Engineer: The target is an exosome protein from Candidatus Woesearchaeota archaeon, possibly one domain of it.

Target sequence: MKLAHAILITVFAKEEESLAAVKEGLVALLAFDNPENENIMIEQRIATGFNERRISIFSTKLSKERHTFQFIRRLIGLISKKDMARIRKELESRVDEECNFFLRFEKGPWNEGRKLVLTDSGECYHIRMSVAAFPAKREVALAVLRELL

Starting minibinder: MVDKEKWEKFLEGLSKEEIVFVLEFLADEGEEVGDKEEALELLEAVIDYAGKVINKSKAEKLKKKIKKTFENVDPEEFFKNVKKNIREFFDELQ

Analyst: All structures and binding outcomes here are model predictions rather than measurements.

Engineer: The first round tries Phe90Trp in the binder's fifth helix. What happens?

Analyst: It ranks about level with the starting design, which remains the incumbent. Phe90 has no consistent target contact, and the larger tryptophan only grazes target Ser93, Asp96 and Phe102. The position seems too peripheral for extra aromatic surface to matter.

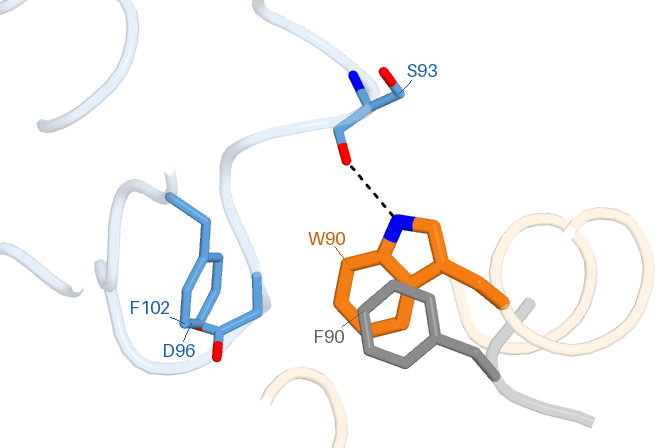
Phe90Trp, with the old side chain in gray, the new in orange, and target Ser93, Asp96 and Phe102 in blue. Throughout, dashed lines are the polar contacts of just the one model drawn; only those that persist from model to model count as bonds in the text.

Engineer: What about Glu12Asp, in the loop after helix 1, with Gly30Trp in helix 2?

Analyst: The calculation disfavors the pair, so it is dropped. Binder Glu12 hydrogen-bonds through its backbone to target Arg45, while Gly30 just brushes target Phe50. The edited binder cannot be placed reliably, leaving no new contacts to interpret. Tryptophan may crowd a spot where glycine fits, but either edit could be responsible.

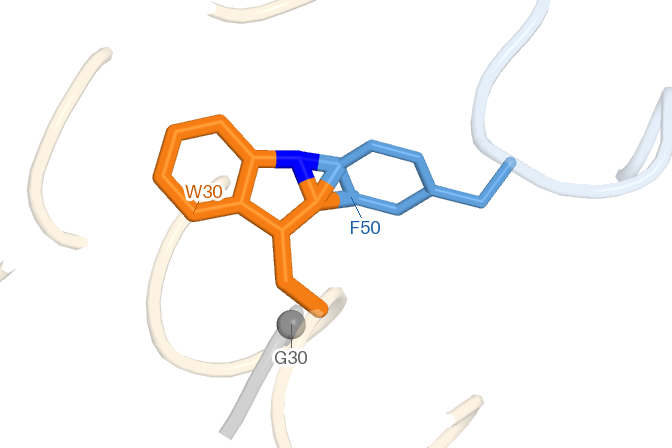
Gly30Trp beside target Phe50.

Engineer: And Asp28Glu in helix 2?

Analyst: The ranking hardly moves, and Asp28 stays. Aspartate skims target Ser121 and Gly122. Glutamate, one carbon longer, rests against Ser121 and hydrogen-bonds to it and to the Gly122 backbone. Those bonds may do little more than replace bonds to water.

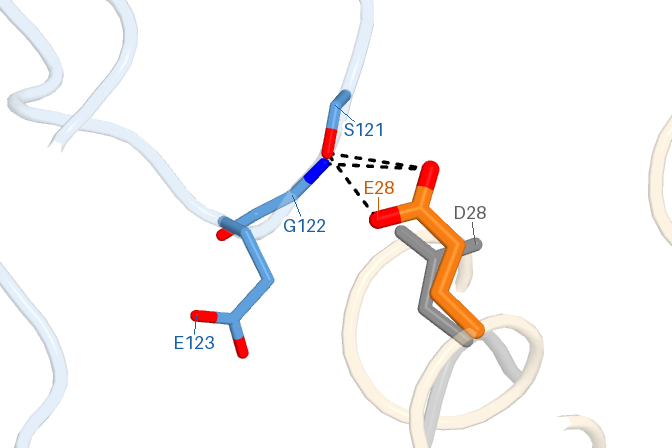
Asp28Glu with target Ser121, Gly122 and Glu123.

Engineer: How does Val22Tyr in helix 2 fare alongside Gln94His at the binder's C-terminus?

Analyst: That design ranks far worse and is discarded. In the incumbent, Val22 sits against target Phe12, and Gln94 lightly touches target Asp96. After the edits, no dependable binding arrangement emerges. Tyrosine may be too bulky beside Phe12, though its effect is not separated from the histidine's.

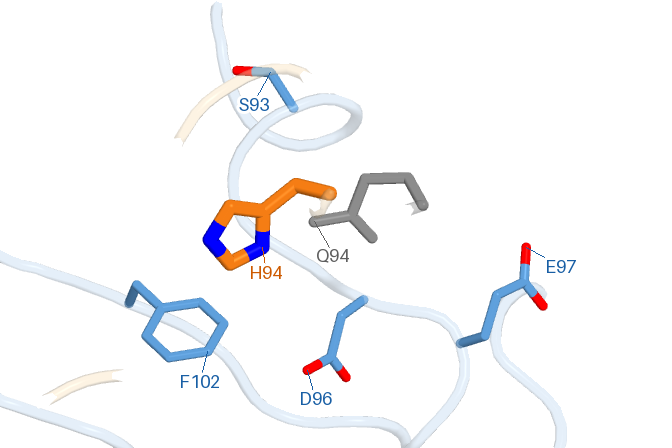
Gln94His with target Ser93, Asp96, Glu97 and Phe102.

Engineer: What comes of Phe21Met in helix 2 plus Arg87Lys in helix 5?

Analyst: Predicted binding is essentially unchanged, so neither is kept. Binder Phe21 lies against target Phe12, Gly122, Cys124 and His126. Methionine retains Phe12 and His126 and reaches target Arg104, suggesting that a flexible hydrophobic chain can stand in for the ring. Neither residue at binder position 87 steadily engages the target.

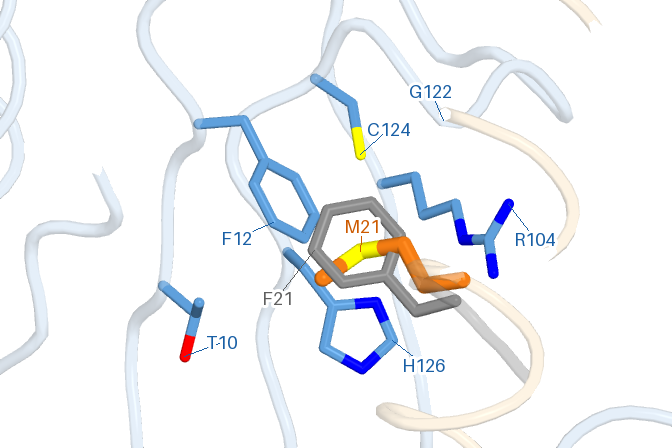
Phe21Met among target Phe12, Arg104, Gly122, Cys124 and His126.

Engineer: What does Ser15Tyr do in the loop before helix 2?

Analyst: It ranks about the same, and the incumbent stands. Serine grazes target Arg128, whereas tyrosine leans on target Glu98. Elsewhere, binder Phe10 gains contact with target Ile55 and Ser56, but binder Glu32 loses its salt bridge to target Lys14. These changes may offset each other.

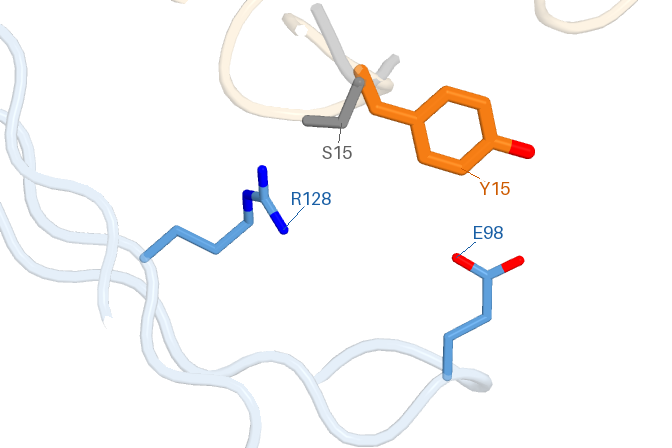
Ser15Tyr with target Glu98 and Arg128.

Engineer: How about Glu17Asp in helix 2 with Leu42His in helix 3?

Analyst: The calculation has no real preference, so the pair is not adopted. Binder Glu17 rests on target Phe102. Aspartate keeps that contact, adding a hydrogen bond to target His126 and a salt bridge to Arg128. Histidine, like leucine, meets target Gly49 and Phe50. Losses may balance the gains: binder Glu18 gives up its own bridge to Arg128, and binder Trp7 its hydrogen bond to the target's Thr48 backbone.

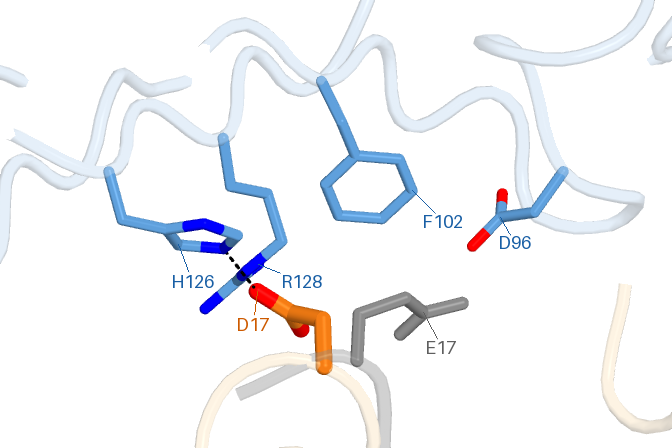
Glu17Asp with target Asp96, Phe102, His126 and Arg128.

Engineer: And Ser15Glu together with Glu17Asp?

Analyst: This pair is predicted to boost binding greatly, and it becomes the incumbent. Binder Glu15 settles against target Arg128, which serine only brushed. Asp17 again contacts target Phe102, hydrogen-bonds to His126 and forms a salt bridge with Arg128. Binder Leu14 also reaches target Arg45.

Acidic side chains plausibly suit the positive charge of Arg128. Since Asp17 makes the same contacts in the previous round without a net gain, Glu15 or the combination may be what matters, but neither edit is tested alone.

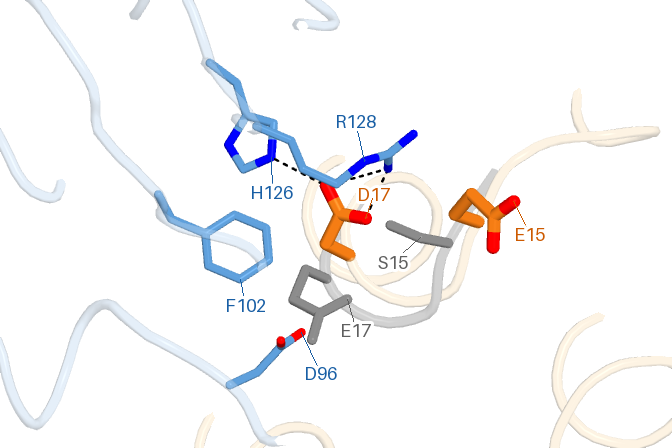
Ser15Glu and Glu17Asp with target Asp96, Phe102, His126 and Arg128.

Engineer: On that incumbent, what does Glu29Tyr in helix 2 do?

Analyst: It ranks better and is carried forward. The incumbent's Glu29 contacts only target Phe50. Tyrosine keeps that contact and spreads across target Lys14, Glu16, Arg53 and Ile55, hydrogen-bonding to Glu16 and the backbone of target Glu15. A ring tipped with a hydroxyl seems well suited to this mixed nonpolar and polar patch. Removing a negative charge near Glu16 may also help.

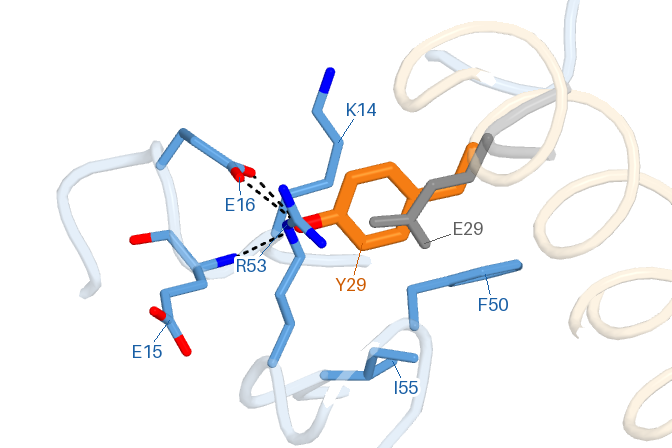
Glu29Tyr amid target Lys14, Glu15, Glu16, Phe50, Arg53 and Ile55.

Engineer: One turn further along that helix, how does Val33Glu fare?

Analyst: It is predicted to diminish binding, so valine stays. Val33 lies against target Phe50 and Arg53. Glutamate retains Phe50 and forms a salt bridge with Arg53, but brings its charge near target Glu16. Binder Tyr29 also loses its packing against Glu16, and binder Leu26 against Phe50. Repulsion and disturbed packing probably outweigh the new bridge.

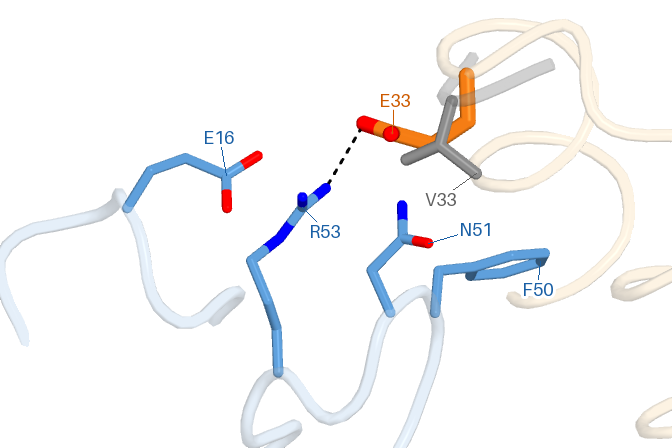
Val33Glu with target Glu16, Phe50, Asn51 and Arg53.

Engineer: What about Lys6Glu in helix 1 with Val22Ala in helix 2?

Analyst: The calculation favors them, and both join the incumbent. Lys6 has no lasting target contact, while glutamate lies along target Ala47 and Thr48, hydrogen-bonding to the threonine's side chain and backbone. Ala22 still touches target Phe12, as valine did, and binder Phe10 gains contact with target Phe12 and Ile55. Glutamate may secure helix 1 to the target strand, and alanine may allow a closer fit, but their contributions cannot be separated.

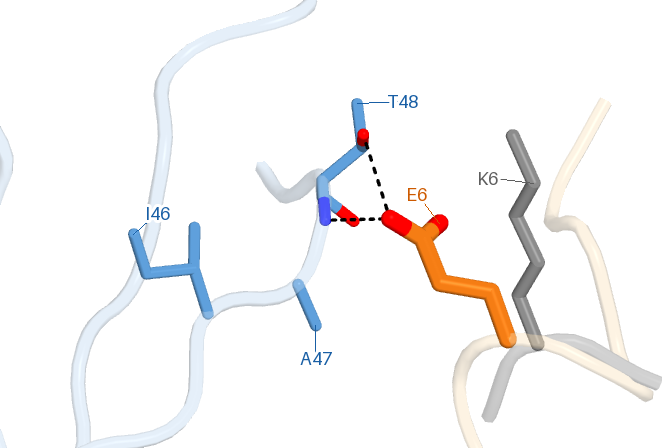
Lys6Glu alongside target Ile46, Ala47 and Thr48.

Engineer: What is the result of Phe21Leu in helix 2?

Analyst: It roughly ties with the incumbent, which keeps Phe21. Leucine preserves the ring's contacts with target Thr10, Phe12, Gly122 and His126, while losing Val11 and Cys124. Together with the methionine variant, this suggests that the site accepts several sizable hydrophobic side chains.

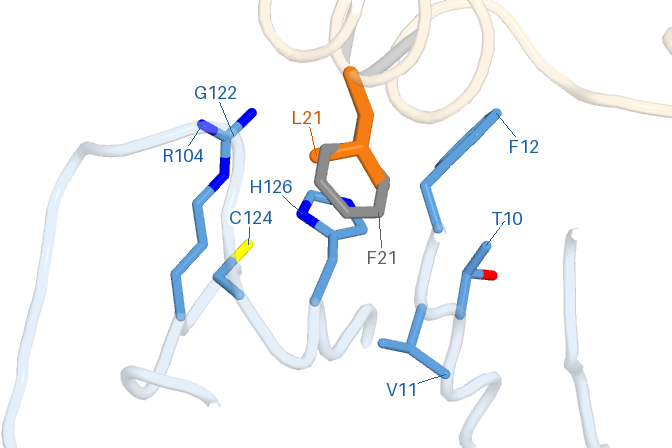
Phe21Leu among target Thr10, Val11, Phe12, Gly122, Cys124 and His126.

Engineer: And Phe25Tyr in helix 2 combined with Leu42Glu in helix 3?

Analyst: The combination ranks worse and is set aside. Tyrosine keeps phenylalanine's contacts with target Phe12, Lys14 and Ile55, reaches Gly122 and Glu123, and hydrogen-bonds to target Glu17 and the Lys14 backbone. Binder Glu42 trades leucine's packing against target Phe50 for a bond to its backbone and a salt bridge to Lys14. Binder Leu14 and Leu26 lose their respective contacts with target Ile57 and Phe50. The new polar bonds may not repay the lost hydrophobic packing and the cost of shedding water, though neither edit can be singled out.

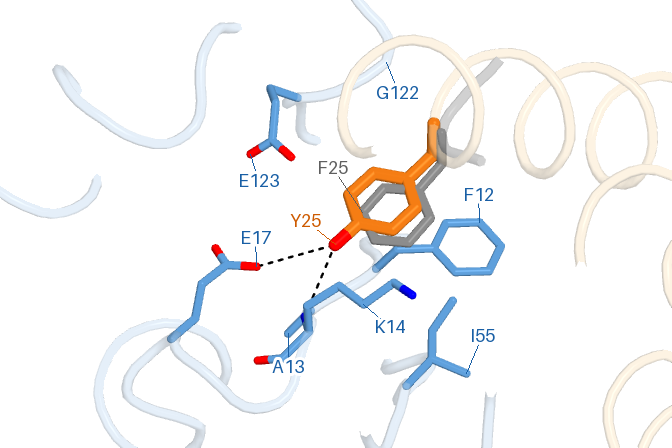
Phe25Tyr with target Phe12, Lys14, Glu17, Ile55, Gly122 and Glu123.

Engineer: How do Glu15Thr in the binder's loop and Tyr29Arg in helix 2 turn out?

Analyst: They are strongly disfavored by the calculation, and the incumbent holds. Threonine scarcely reaches target Arg128, where glutamate rested, and binder Asp17 shifts its salt bridge from Arg128 to target Arg104. Arg29 pairs with target Glu16, but loses tyrosine's contact with target Ile55 and sits near the target's positive Lys14 and Arg53. Both the loosened hold on Arg128 and this repulsion could contribute.

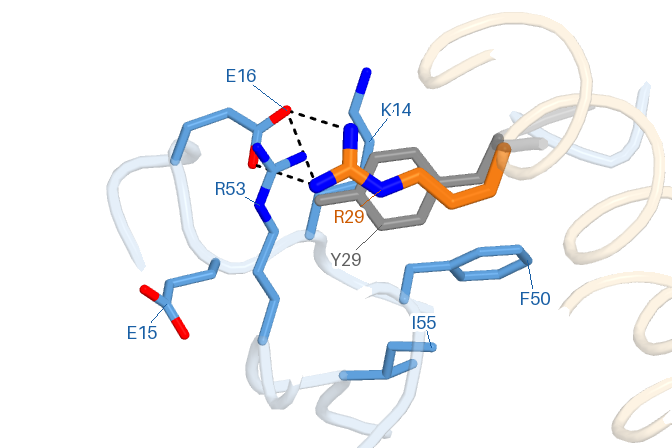
Tyr29Arg amid target Lys14, Glu16, Phe50, Arg53 and Ile55.

Engineer: What happens with Leu42His in helix 3 and Gln94Asn at the C-terminus?

Analyst: The ranking is much the same, so neither is retained. Histidine covers target Gly49 and Phe50 as leucine does and adds a hydrogen bond to the Phe50 backbone, while binder Ala39 loses touch with Phe50. Asparagine rests against target Asp96, which glutamine only grazed. These look like small exchanges with little net effect.

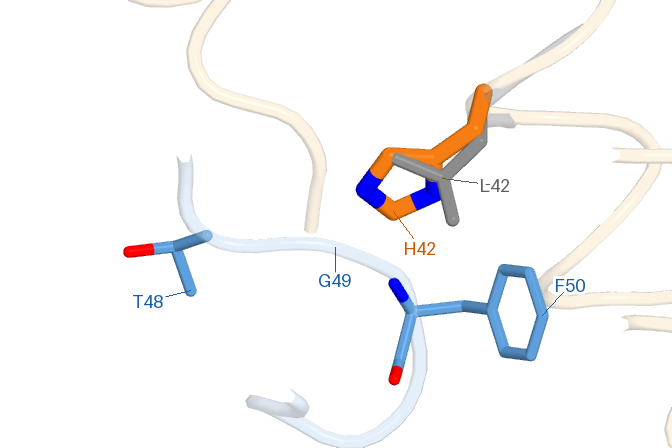
Leu42His beside target Thr48, Gly49 and Phe50.

Engineer: Which design is best overall?

Analyst: The incumbent carrying Lys6Glu, Ser15Glu, Glu17Asp, Val22Ala and Glu29Tyr. It ranks far better than the start, and its interface is predicted with confidence.

Final sequence: MVDKEEWEKFLEGLEKDEIVFALEFLADYGEEVGDKEEALELLEAVIDYAGKVINKSKAEKLKKKIKKTFENVDPEEFFKNVKKNIREFFDELQ

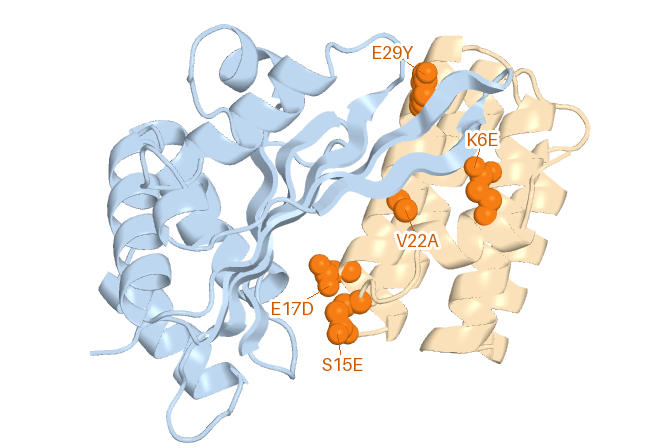
The whole final complex, with the target in pale blue, the binder in pale orange and side chains that differ from the start as orange spheres.

Engineer: What does this target want from a binder?

Analyst: The predictions favor a hydrophobic center, with binder Phe10, Phe21 and Phe25 covering the target's strands around Phe12, Ile55 and Ile57. Position 21 also tolerates leucine or methionine. Target Phe50 is surrounded by binder Leu26, Tyr29, Val33, Ala39 and Leu42, with histidine tolerated at 42. Tyrosine at 29, offering both packing and hydrogen bonding, is the one improvement traced to a single edit.

Around that center, the predictions favor well-placed acids: binder Glu15, Asp17 and Glu18 at target Arg128, and binder Glu6 joining Trp7 in hydrogen bonds to target Thr48. The support for these comes from paired edits.

They disfavor glutamate at binder position 33, near target Glu16. Paired edits also suggest keeping binder positions 22 and 30 small, and avoiding arginine at 29 or tyrosine at 25 together with glutamate at 42. An added hydrogen bond or salt bridge is not enough to raise predicted binding, especially when it costs hydrophobic packing or brings like charges together.